Mutating an antibody Fv against alpha-1 syntrophin

A glutamate on a loop of mouse alpha-1 syntrophin is the hub of this site, approached by both the heavy chain (HC) and the light chain (LC) of an antibody Fv. Around it lie a strand edge, a short helix and an aromatic patch. Every structure and binding effect here, however plausible, is a prediction and has not been measured.

Target sequence: GSLQRRRVTVRKADAGGLGISIKGGRENKMPILISKIFKGLAADQTEALFVGDAILSVNGEDLSSATHDEAVQALKKTGKEVVLEVKYMK

Starting Fv: VH: QVQLVQSGAEVKKPGSSVKVSCKASGGSSSSAVFSWVRQAPGQGLEWMGSIPLFFGRTNYAQKFQGRVTITADESTSTAYMELSSLRSEDTAVYYCARREGSLPGHWGQGTLVTVSS VL: DIQMTQSPSSVSASVGDRVTITCRASQGIYNYLNWYQQKPGKAPKLLIYAASRLQSGVPSRFSGSGSGTDFTLTISSLQPEDFATYYCQQSGSPSTFGQGTKVEIK

Predicted complex (target, then binder):
Amino acid sequence: GSLQRRRVTVRKADAGGLGISIKGGRENKMPILISKIFKGLAADQTEALFVGDAILSVNGEDLSSATHDEAVQALKKTGKEVVLEVKYMK
Amino acid sequence: QVQLVQSGAEVKKPGSSVKVSCKASGGSSSSAVFSWVRQAPGQGLEWMGSIPLFFGRTNYAQKFQGRVTITADESTSTAYMELSSLRSEDTAVYYCARREGSLPGHWGQGTLVTVSS
Amino acid sequence: DIQMTQSPSSVSASVGDRVTITCRASQGIYNYLNWYQQKPGKAPKLLIYAASRLQSGVPSRFSGSGSGTDFTLTISSLQPEDFATYYCQQSGSPSTFGQGTKVEIK
Repeated sequence: GSLQRRRVTVRKADAGGLGISIKGGRENKMPILISKIFKGLAADQTEALFVGDAILSVNGEDLSSATHDEAVQALKKTGKEVVLEVKYMK
Repeated sequence: QVQLVQSGAEVKKPGSSVKVSCKASGGSSSSAVFSWVRQAPGQGLEWMGSIPLFFGRTNYAQKFQGRVTITADESTSTAYMELSSLRSEDTAVYYCARREGSLPGHWGQGTLVTVSS
Repeated sequence: DIQMTQSPSSVSASVGDRVTITCRASQGIYNYLNWYQQKPGKAPKLLIYAASRLQSGVPSRFSGSGSGTDFTLTISSLQPEDFATYYCQQSGSPSTFGQGTKVEIK
């Protein structure tokens, strides 16, 4: 399995959000996974987030057992600075 | 506090290669990204490329694609930049910089590389 | 790649003057723009990140504004220690710098 947890601070633009898509969730028996990173937006700018990363927490809120909708809501309610804890999954 | 220390100045002949190192102290983070920026005498800053420490997947400026190789060693928190087929116009100070995610980066002291016959 | 056009190339000003430096991106970059100060023989020093955020320890006379393609660095009251060259950088990957603006104190 993946051996590294990473804490990535992401600063969002005034528009465009984090610039990621997610898939998975508890109802799908999967972790919340980054499925796409949109070029030029916040996540891409970090060079530290990758497709296949599991999102374990958002600003300290645990997402390891989140449904897809819970993860979407947690990501939507973030402000301009977002701290993601991620783990690369294979 | 992260501090970046680069290898010393070098004098090289045209056609040769140079490899500059950049060691970070005060932190080793898998979210770190090292970048290399050079500055020729009297000229502006020129971004050469970057490497995220975690995956080692490099990004290069198109101008340097094929001549530059950027690598990193996570265990020593050290990044390397190797520039091949050196020409006189490659004479410059080569800087490394390190950042974590969107947080502001830190810069090394610079390494003068002089290419002359 | 995204080109950054910085102007003016140089400015000569007196202590106390307001100095404005502009930077234009060839395409929209939201607020992913940094400003650096560089003094002779030294590495660049970050002043402003995310277009308008002041880096810790940087005097409040420095400010940044803009988003999209047009950005401005302002020094509200020039001090003798502000003699330097200033660069904008779009912080994407690949990244690019503007050509620089040399600020000379009369």

Numbering is sequential along each chain shown. Binder residues are marked HC or LC, and unmarked residues belong to the target. Each step mutates the best design so far, called the reference.

Step 1. If you make HC p.Phe55Pro + LC p.Tyr32Phe, predicted binding goes up. HC Pro55 keeps the old ring's contact with Phe50 but not with Tyr88. LC Phe32 still packs against Ala13, Leu41, Ala42 and Gln45, giving up the tyrosine's hydrogen bonds to the Ala13 and Ala42 backbone, so this largely nonpolar patch seems to need no hydroxyl. HC Ser30 gains a hydrogen bond to the Arg5 backbone, HC Pro52 leaves Phe50, and LC Arg53 is no longer close to the like-charged Lys80. Both mutations enter the reference and share the credit.

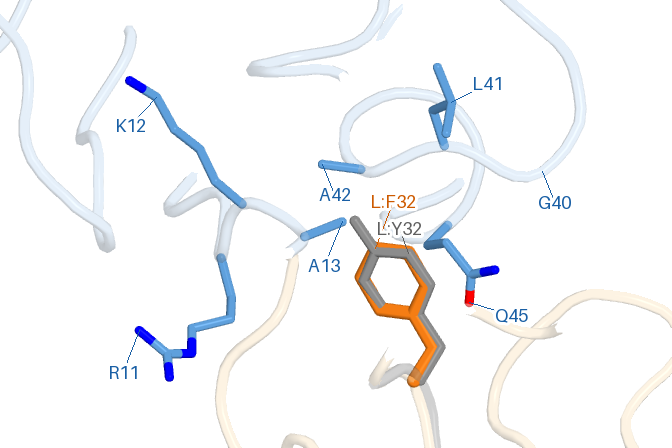
LC p.Tyr32Phe near Ala13, Leu41, Ala42 and Gln45, with the old side chain gray, the new one orange and the target's residues blue. In every panel, a dashed line is a polar contact in that particular model; only those that persist from model to model count as bonds in the text.

Step 2. The binder carrying HC p.Phe54Leu + LC p.Asn31Gln is predicted to underperform the reference. HC Phe54 spans Leu3, Gln4, Arg6, Phe50 and Tyr88, whereas leucine reaches only Leu3 and Arg6. LC position 31 goes from grazing the target to packing on Ala13, but HC Ser30 loses its hydrogen bond and LC Ser93 its packing on Glu47. Losing the broad aromatic face is a likely cause, though it is not isolated.

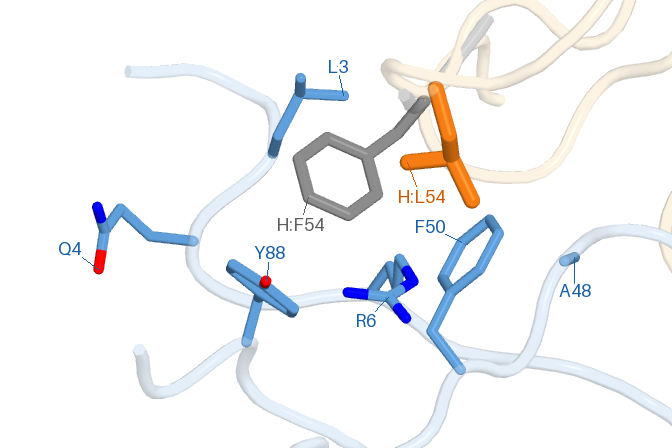
HC p.Phe54Leu with Leu3, Gln4, Arg6, Phe50 and Tyr88.

Step 3. Judged against the reference, the HC p.Ser31Glu + HC p.Ser102Asp variant's predicted hold is far looser. In the reference, HC Ser31 hydrogen-bonds to the Arg7 backbone, while HC Ser102 pairs backbone to backbone with Thr9, bonds to the Thr9 and Arg11 backbone, and packs on Val10 and Arg11. The variant cannot be placed reliably, so its contacts are unknown. Despite the nearby arginines, acids may fit poorly here, since a carboxylate cannot donate a hydrogen bond as serine does.

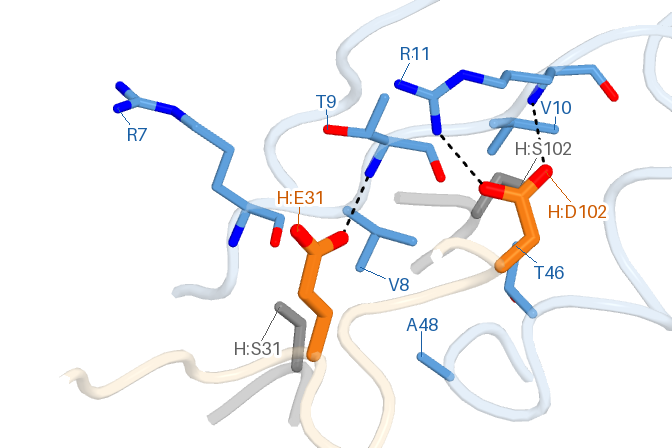
HC p.Ser31Glu + HC p.Ser102Asp with Arg7, Thr9, Val10 and Arg11.

Step 4. With HC p.Ser50Lys + HC p.Phe54Leu, expected binding goes down. HC Lys50 replaces a hydrogen bond to Glu47 with packing and a salt bridge. HC Leu54 now rests only on Ala48 and Phe50, and HC Ser30 and HC Ser31 lose their bonds to the target backbone. Leucine recurs from step 2, which casts suspicion on it and leaves the lysine's own effect unknown.

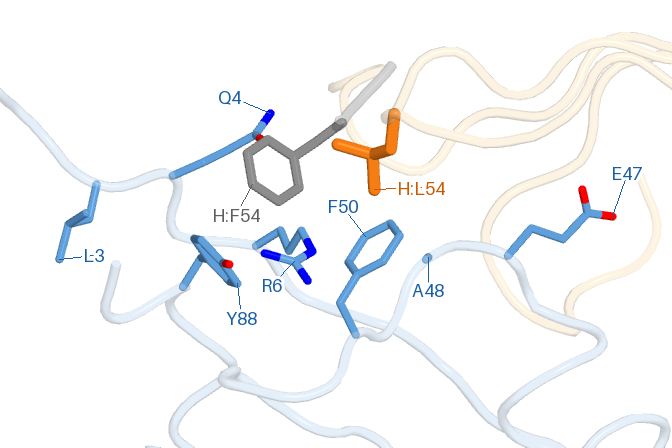
HC p.Phe54Leu with Leu3, Arg6, Ala48, Phe50 and Tyr88.

Step 5. The binder carrying HC p.Pro55Met + HC p.Ser102Glu falls far short of the reference in predicted binding. No trustworthy arrangement of the complex emerges, so nothing shows whether methionine keeps proline's contact with Phe50, or glutamate keeps serine's bonds to Thr9 and Arg11. As in step 3, an acid at HC position 102 is a suspect, but again it has company.

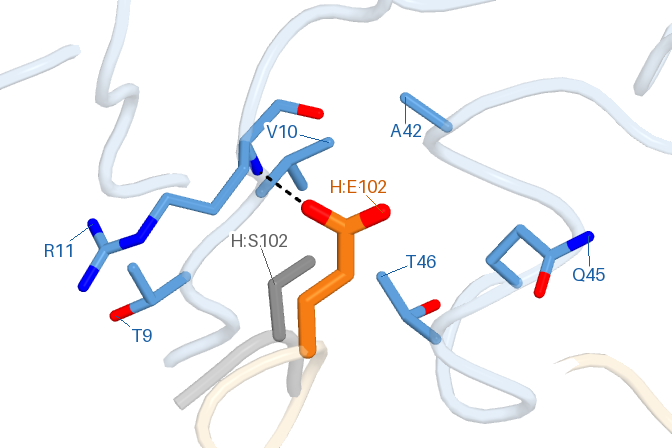
HC p.Ser102Glu with Thr9, Val10 and Arg11.

Step 6. Against the reference, the HC p.Gly101Thr variant's computed hold is much looser. Glycine only skims Val8, Thr9 and Thr46. Threonine packs on Thr9, but neighbouring HC Ser102 loses its hydrogen bonds to that residue, and HC Ser30 leaves Arg6. This single mutation suggests that the loop needs glycine's small size or backbone freedom to lie against the strand.

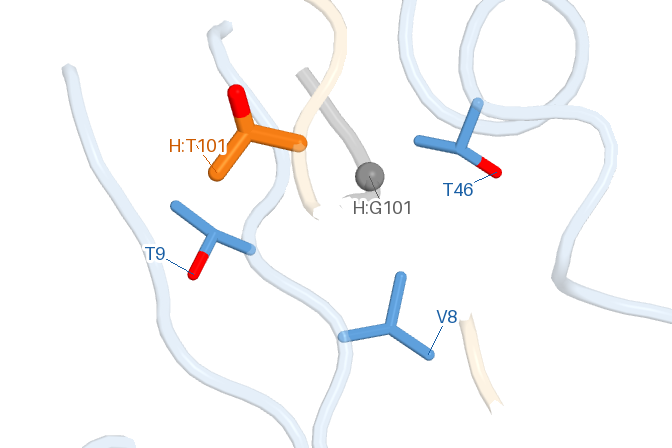
HC p.Gly101Thr with Val8, Thr9 and Thr46.

Step 7. If you make HC p.Ser30Thr, predicted binding stays about level. Serine packs on Leu3 and Arg6 and bonds to the Arg5 backbone, while threonine only brushes this stretch. Those contacts apparently count for little, and the reference stays as it is.

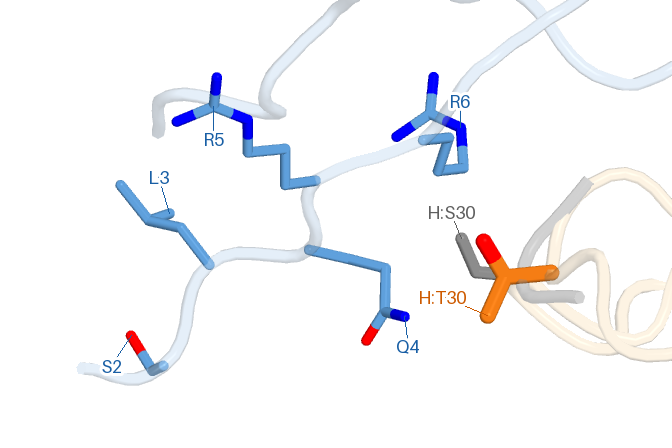
HC p.Ser30Thr with Leu3, Gln4, Arg5 and Arg6.

Step 8. The binder carrying HC p.Pro55Val is expected to underperform the reference. Both side chains pack on Phe50, but with valine HC Phe54 loses Gln4 and HC Ser30 loses its hydrogen bond. Proline restricts the backbone, so its advantage may lie in shaping the loop that presents HC Phe54.

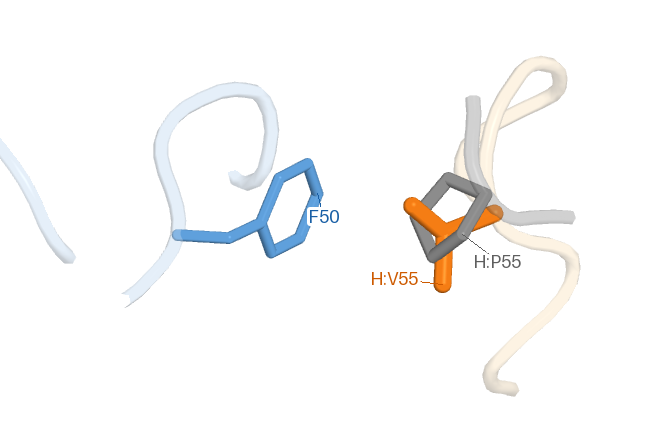
HC p.Pro55Val beside Phe50.

Step 9. Judged against the reference, the HC p.Pro52Ser variant's predicted hold is firmer. Old and new residues both make only glancing contact with Glu47, so direct contacts do not explain the gain. HC Arg57 now packs on Phe50, while HC Ser30 loses its bond to Arg5. Serine may let the loop settle differently, and later models show it hydrogen-bonding to the Glu47 backbone. This variant becomes the reference.

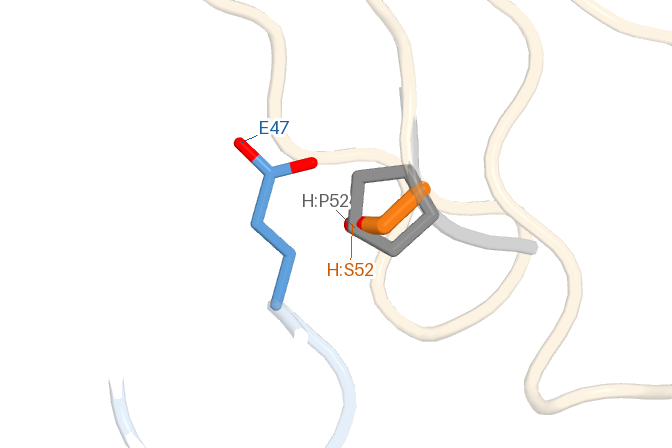
HC p.Pro52Ser beside Glu47.

Step 10. With HC p.Arg99Lys + HC p.Gly105Tyr, computed binding goes up. HC Lys99 keeps the arginine's hydrogen bond to the Gln45 backbone, but not its bond to Thr46 or its salt bridge with Glu47. HC position 105 has no lasting target contact before or after. LC Tyr30 also loses Ala13, and LC Gly92 its bond to Gln45. The contacts offer no explanation, and both mutations are carried forward.

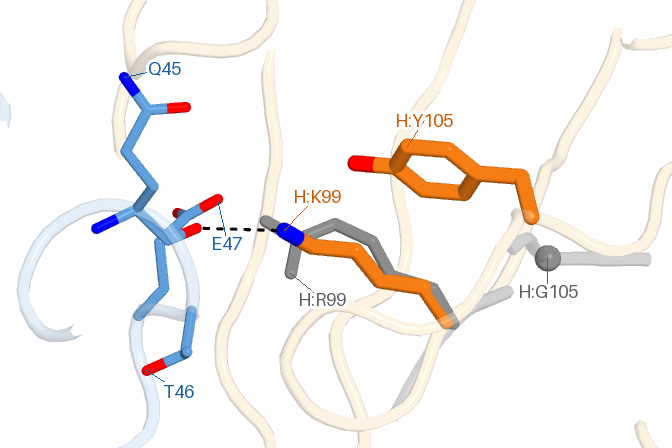
HC p.Arg99Lys + HC p.Gly105Tyr with Gln45, Thr46 and Glu47.

Step 11. The binder carrying LC p.Ser91Gly roughly matches the reference in predicted binding. Removing the hydroxyl costs a hydrogen bond to Gln45, while the LC Ser93 backbone gains one to Lys39. The changes may offset each other, and the serine is retained.

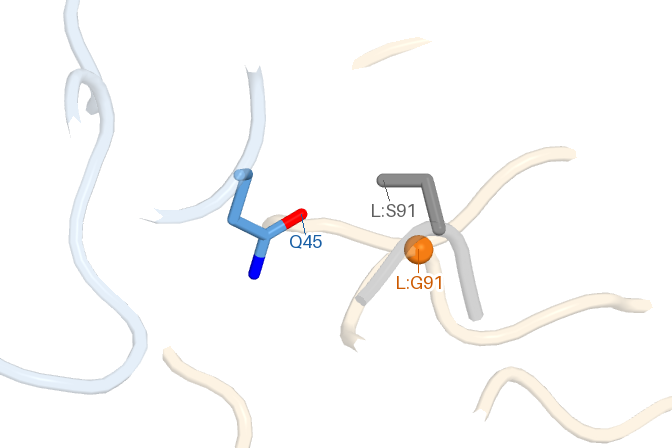
LC p.Ser91Gly beside Gln45.

Step 12. Against the reference, the HC p.Leu103Pro + LC p.Phe32Gln variant's modelled hold is looser. HC position 103 trades packing on Thr9 for a backbone hydrogen bond to Arg11. Polar LC Gln32 leaves the patch the ring covered and only grazes Gly40, Asp44 and Gln45. New contacts appear, including an HC Lys99 salt bridge with Glu47, but HC Ser50 and HC Ser52 lose their bonds to Glu47, and HC Ser102 loses a bond to Thr9. Either mutation could be disturbing the fit.

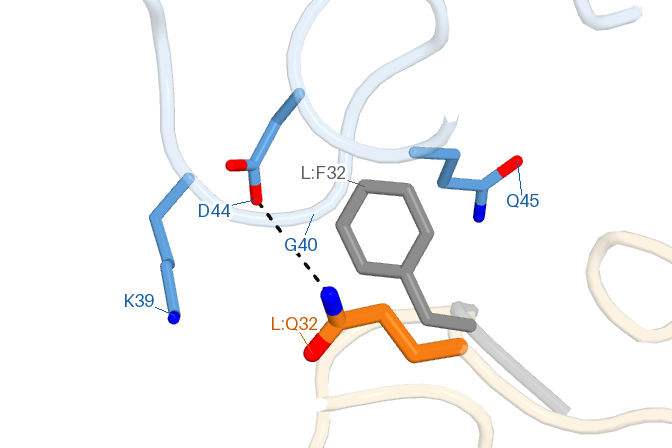
LC p.Phe32Gln with Lys39, Gly40, Asp44 and Gln45, the old binder laid onto the new pose.

Step 13. If you make HC p.Ser31Ala + LC p.Tyr30Ile, expected binding hardly moves. Alanine gives up the hydrogen bond to the Arg7 backbone, and isoleucine only brushes Leu41, where tyrosine packs. HC Ser52 also loses its bond to Glu47. These contacts appear dispensable, but neither mutation is adopted.

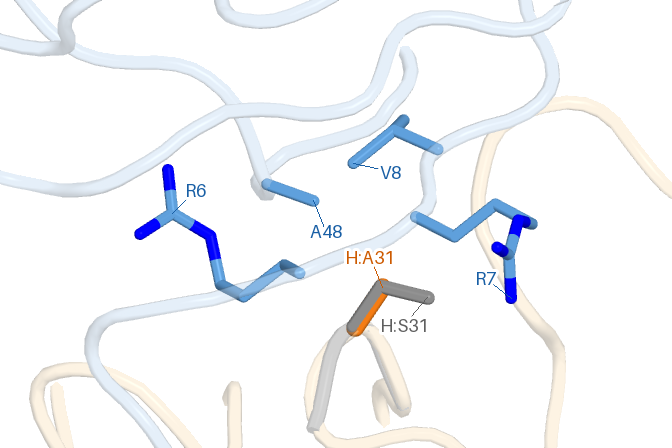
HC p.Ser31Ala with Arg6, Arg7, Val8 and Ala48.

Step 14. The binder carrying HC p.Ser30Ala + LC p.Arg53Gln is predicted to perform about as well as the reference. Alanine keeps Arg6 but loses Leu3 and the Arg5 hydrogen bond, which is present again in this reference. LC position 53 goes from skimming Lys80 to no consistent contact, and HC Lys99 gains a salt bridge with Glu47. As in step 7, HC position 30 looks tolerant. The reference is unchanged.

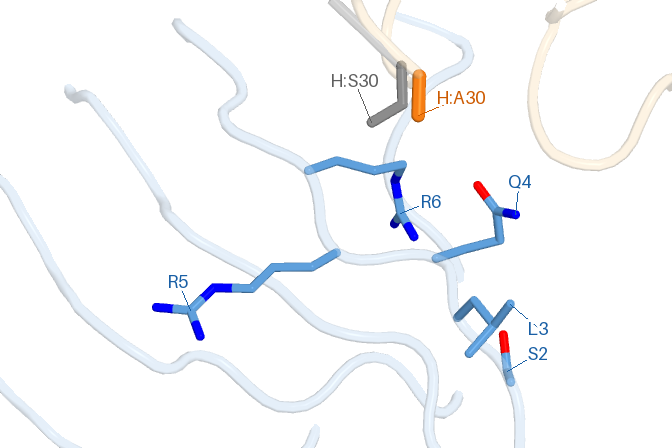
HC p.Ser30Ala with Leu3, Arg5 and Arg6.

Step 15. Judged against the reference, the HC p.Phe54Met + HC p.Arg57Ala variant's predicted hold is far looser. Methionine touches only Ser2 and Arg6, and alanine loses the arginine's packing on Phe50, so both positions leave the aromatic patch. New bonds from HC Lys99 to Glu47 and LC Gly92 to Gln45 do not compensate. A flexible chain is probably a poor substitute for the flat ring.

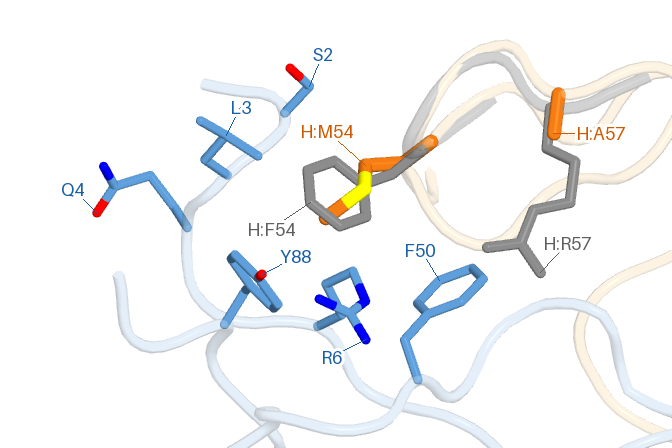
HC p.Phe54Met + HC p.Arg57Ala with Ser2, Arg6, Phe50 and Tyr88.

Step 16. With HC p.Arg57Ser + LC p.Arg53Glu, computed binding stays about the same. HC position 57 again loses Phe50, LC Glu53 forms a salt bridge with Lys80, and the bonds gained in step 15 reappear. Unless the Lys80 bridge masks a loss, HC Arg57 is expendable, pointing to HC p.Phe54Met as the larger problem in step 15. Neither mutation is kept.

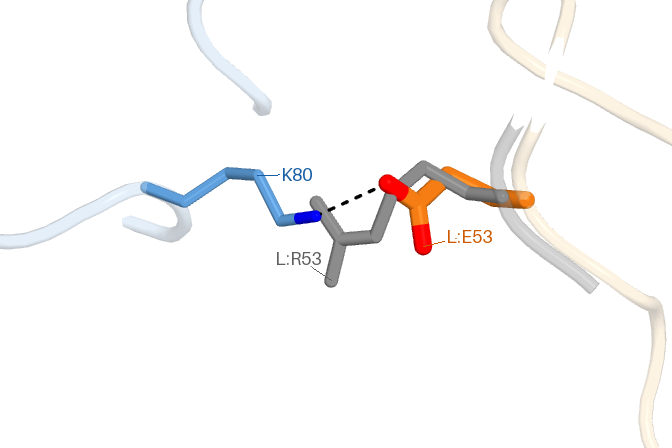
LC p.Arg53Glu beside Lys80.

The best design is the reference from step 10, carrying HC p.Pro52Ser + HC p.Phe55Pro + HC p.Arg99Lys + HC p.Gly105Tyr + LC p.Tyr32Phe. Its interface is modelled with confidence, and it is predicted to bind far better than the starting Fv.

Final Fv: VH: QVQLVQSGAEVKKPGSSVKVSCKASGGSSSSAVFSWVRQAPGQGLEWMGSISLFPGRTNYAQKFQGRVTITADESTSTAYMELSSLRSEDTAVYYCARKEGSLPYHWGQGTLVTVSS VL: DIQMTQSPSSVSASVGDRVTITCRASQGIYNFLNWYQQKPGKAPKLLIYAASRLQSGVPSRFSGSGSGTDFTLTISSLQPEDFATYYCQQSGSPSTFGQGTKVEIK

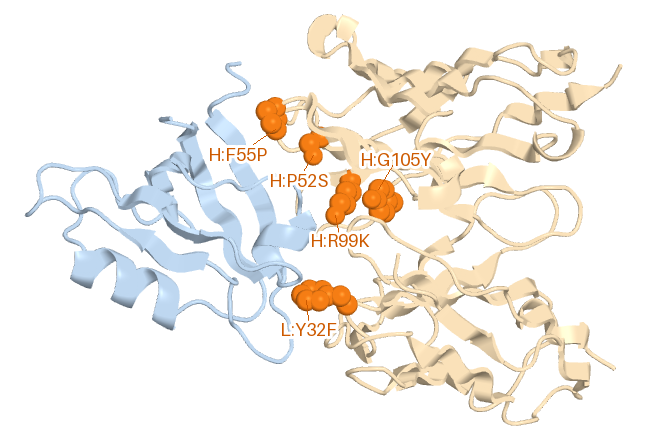
The final complex, with the target pale blue, the binder pale orange and side chains that differ from the start as orange spheres.

For this target, the predictions favor aromatic packing on either side of a polar centre. Keep phenylalanine at HC position 54, across Leu3, Gln4, Arg6, Phe50 and Tyr88, with proline at HC 55 and serine at HC 52. Keep a ring at LC 32 against Ala13, Leu41, Ala42 and Gln45. Along the strand from Thr9 to Arg11, they favor HC Gly101 followed by the small hydrogen-bonding HC Ser102. In the favored design, HC Ser50, HC Ser52 and LC Ser93 bond to Glu47, and HC Lys99, which arrives together with HC Tyr105, bonds to the Gln45 backbone.

The predictions weigh against threonine at HC 101 and valine at HC 55. Less directly, since these come only in pairs, they disfavor leucine or methionine at HC 54, acids at HC 102 and glutamine at LC 32. HC 30 and LC 91 tolerate the changes tried, and an added salt bridge is no guarantee of better predicted binding.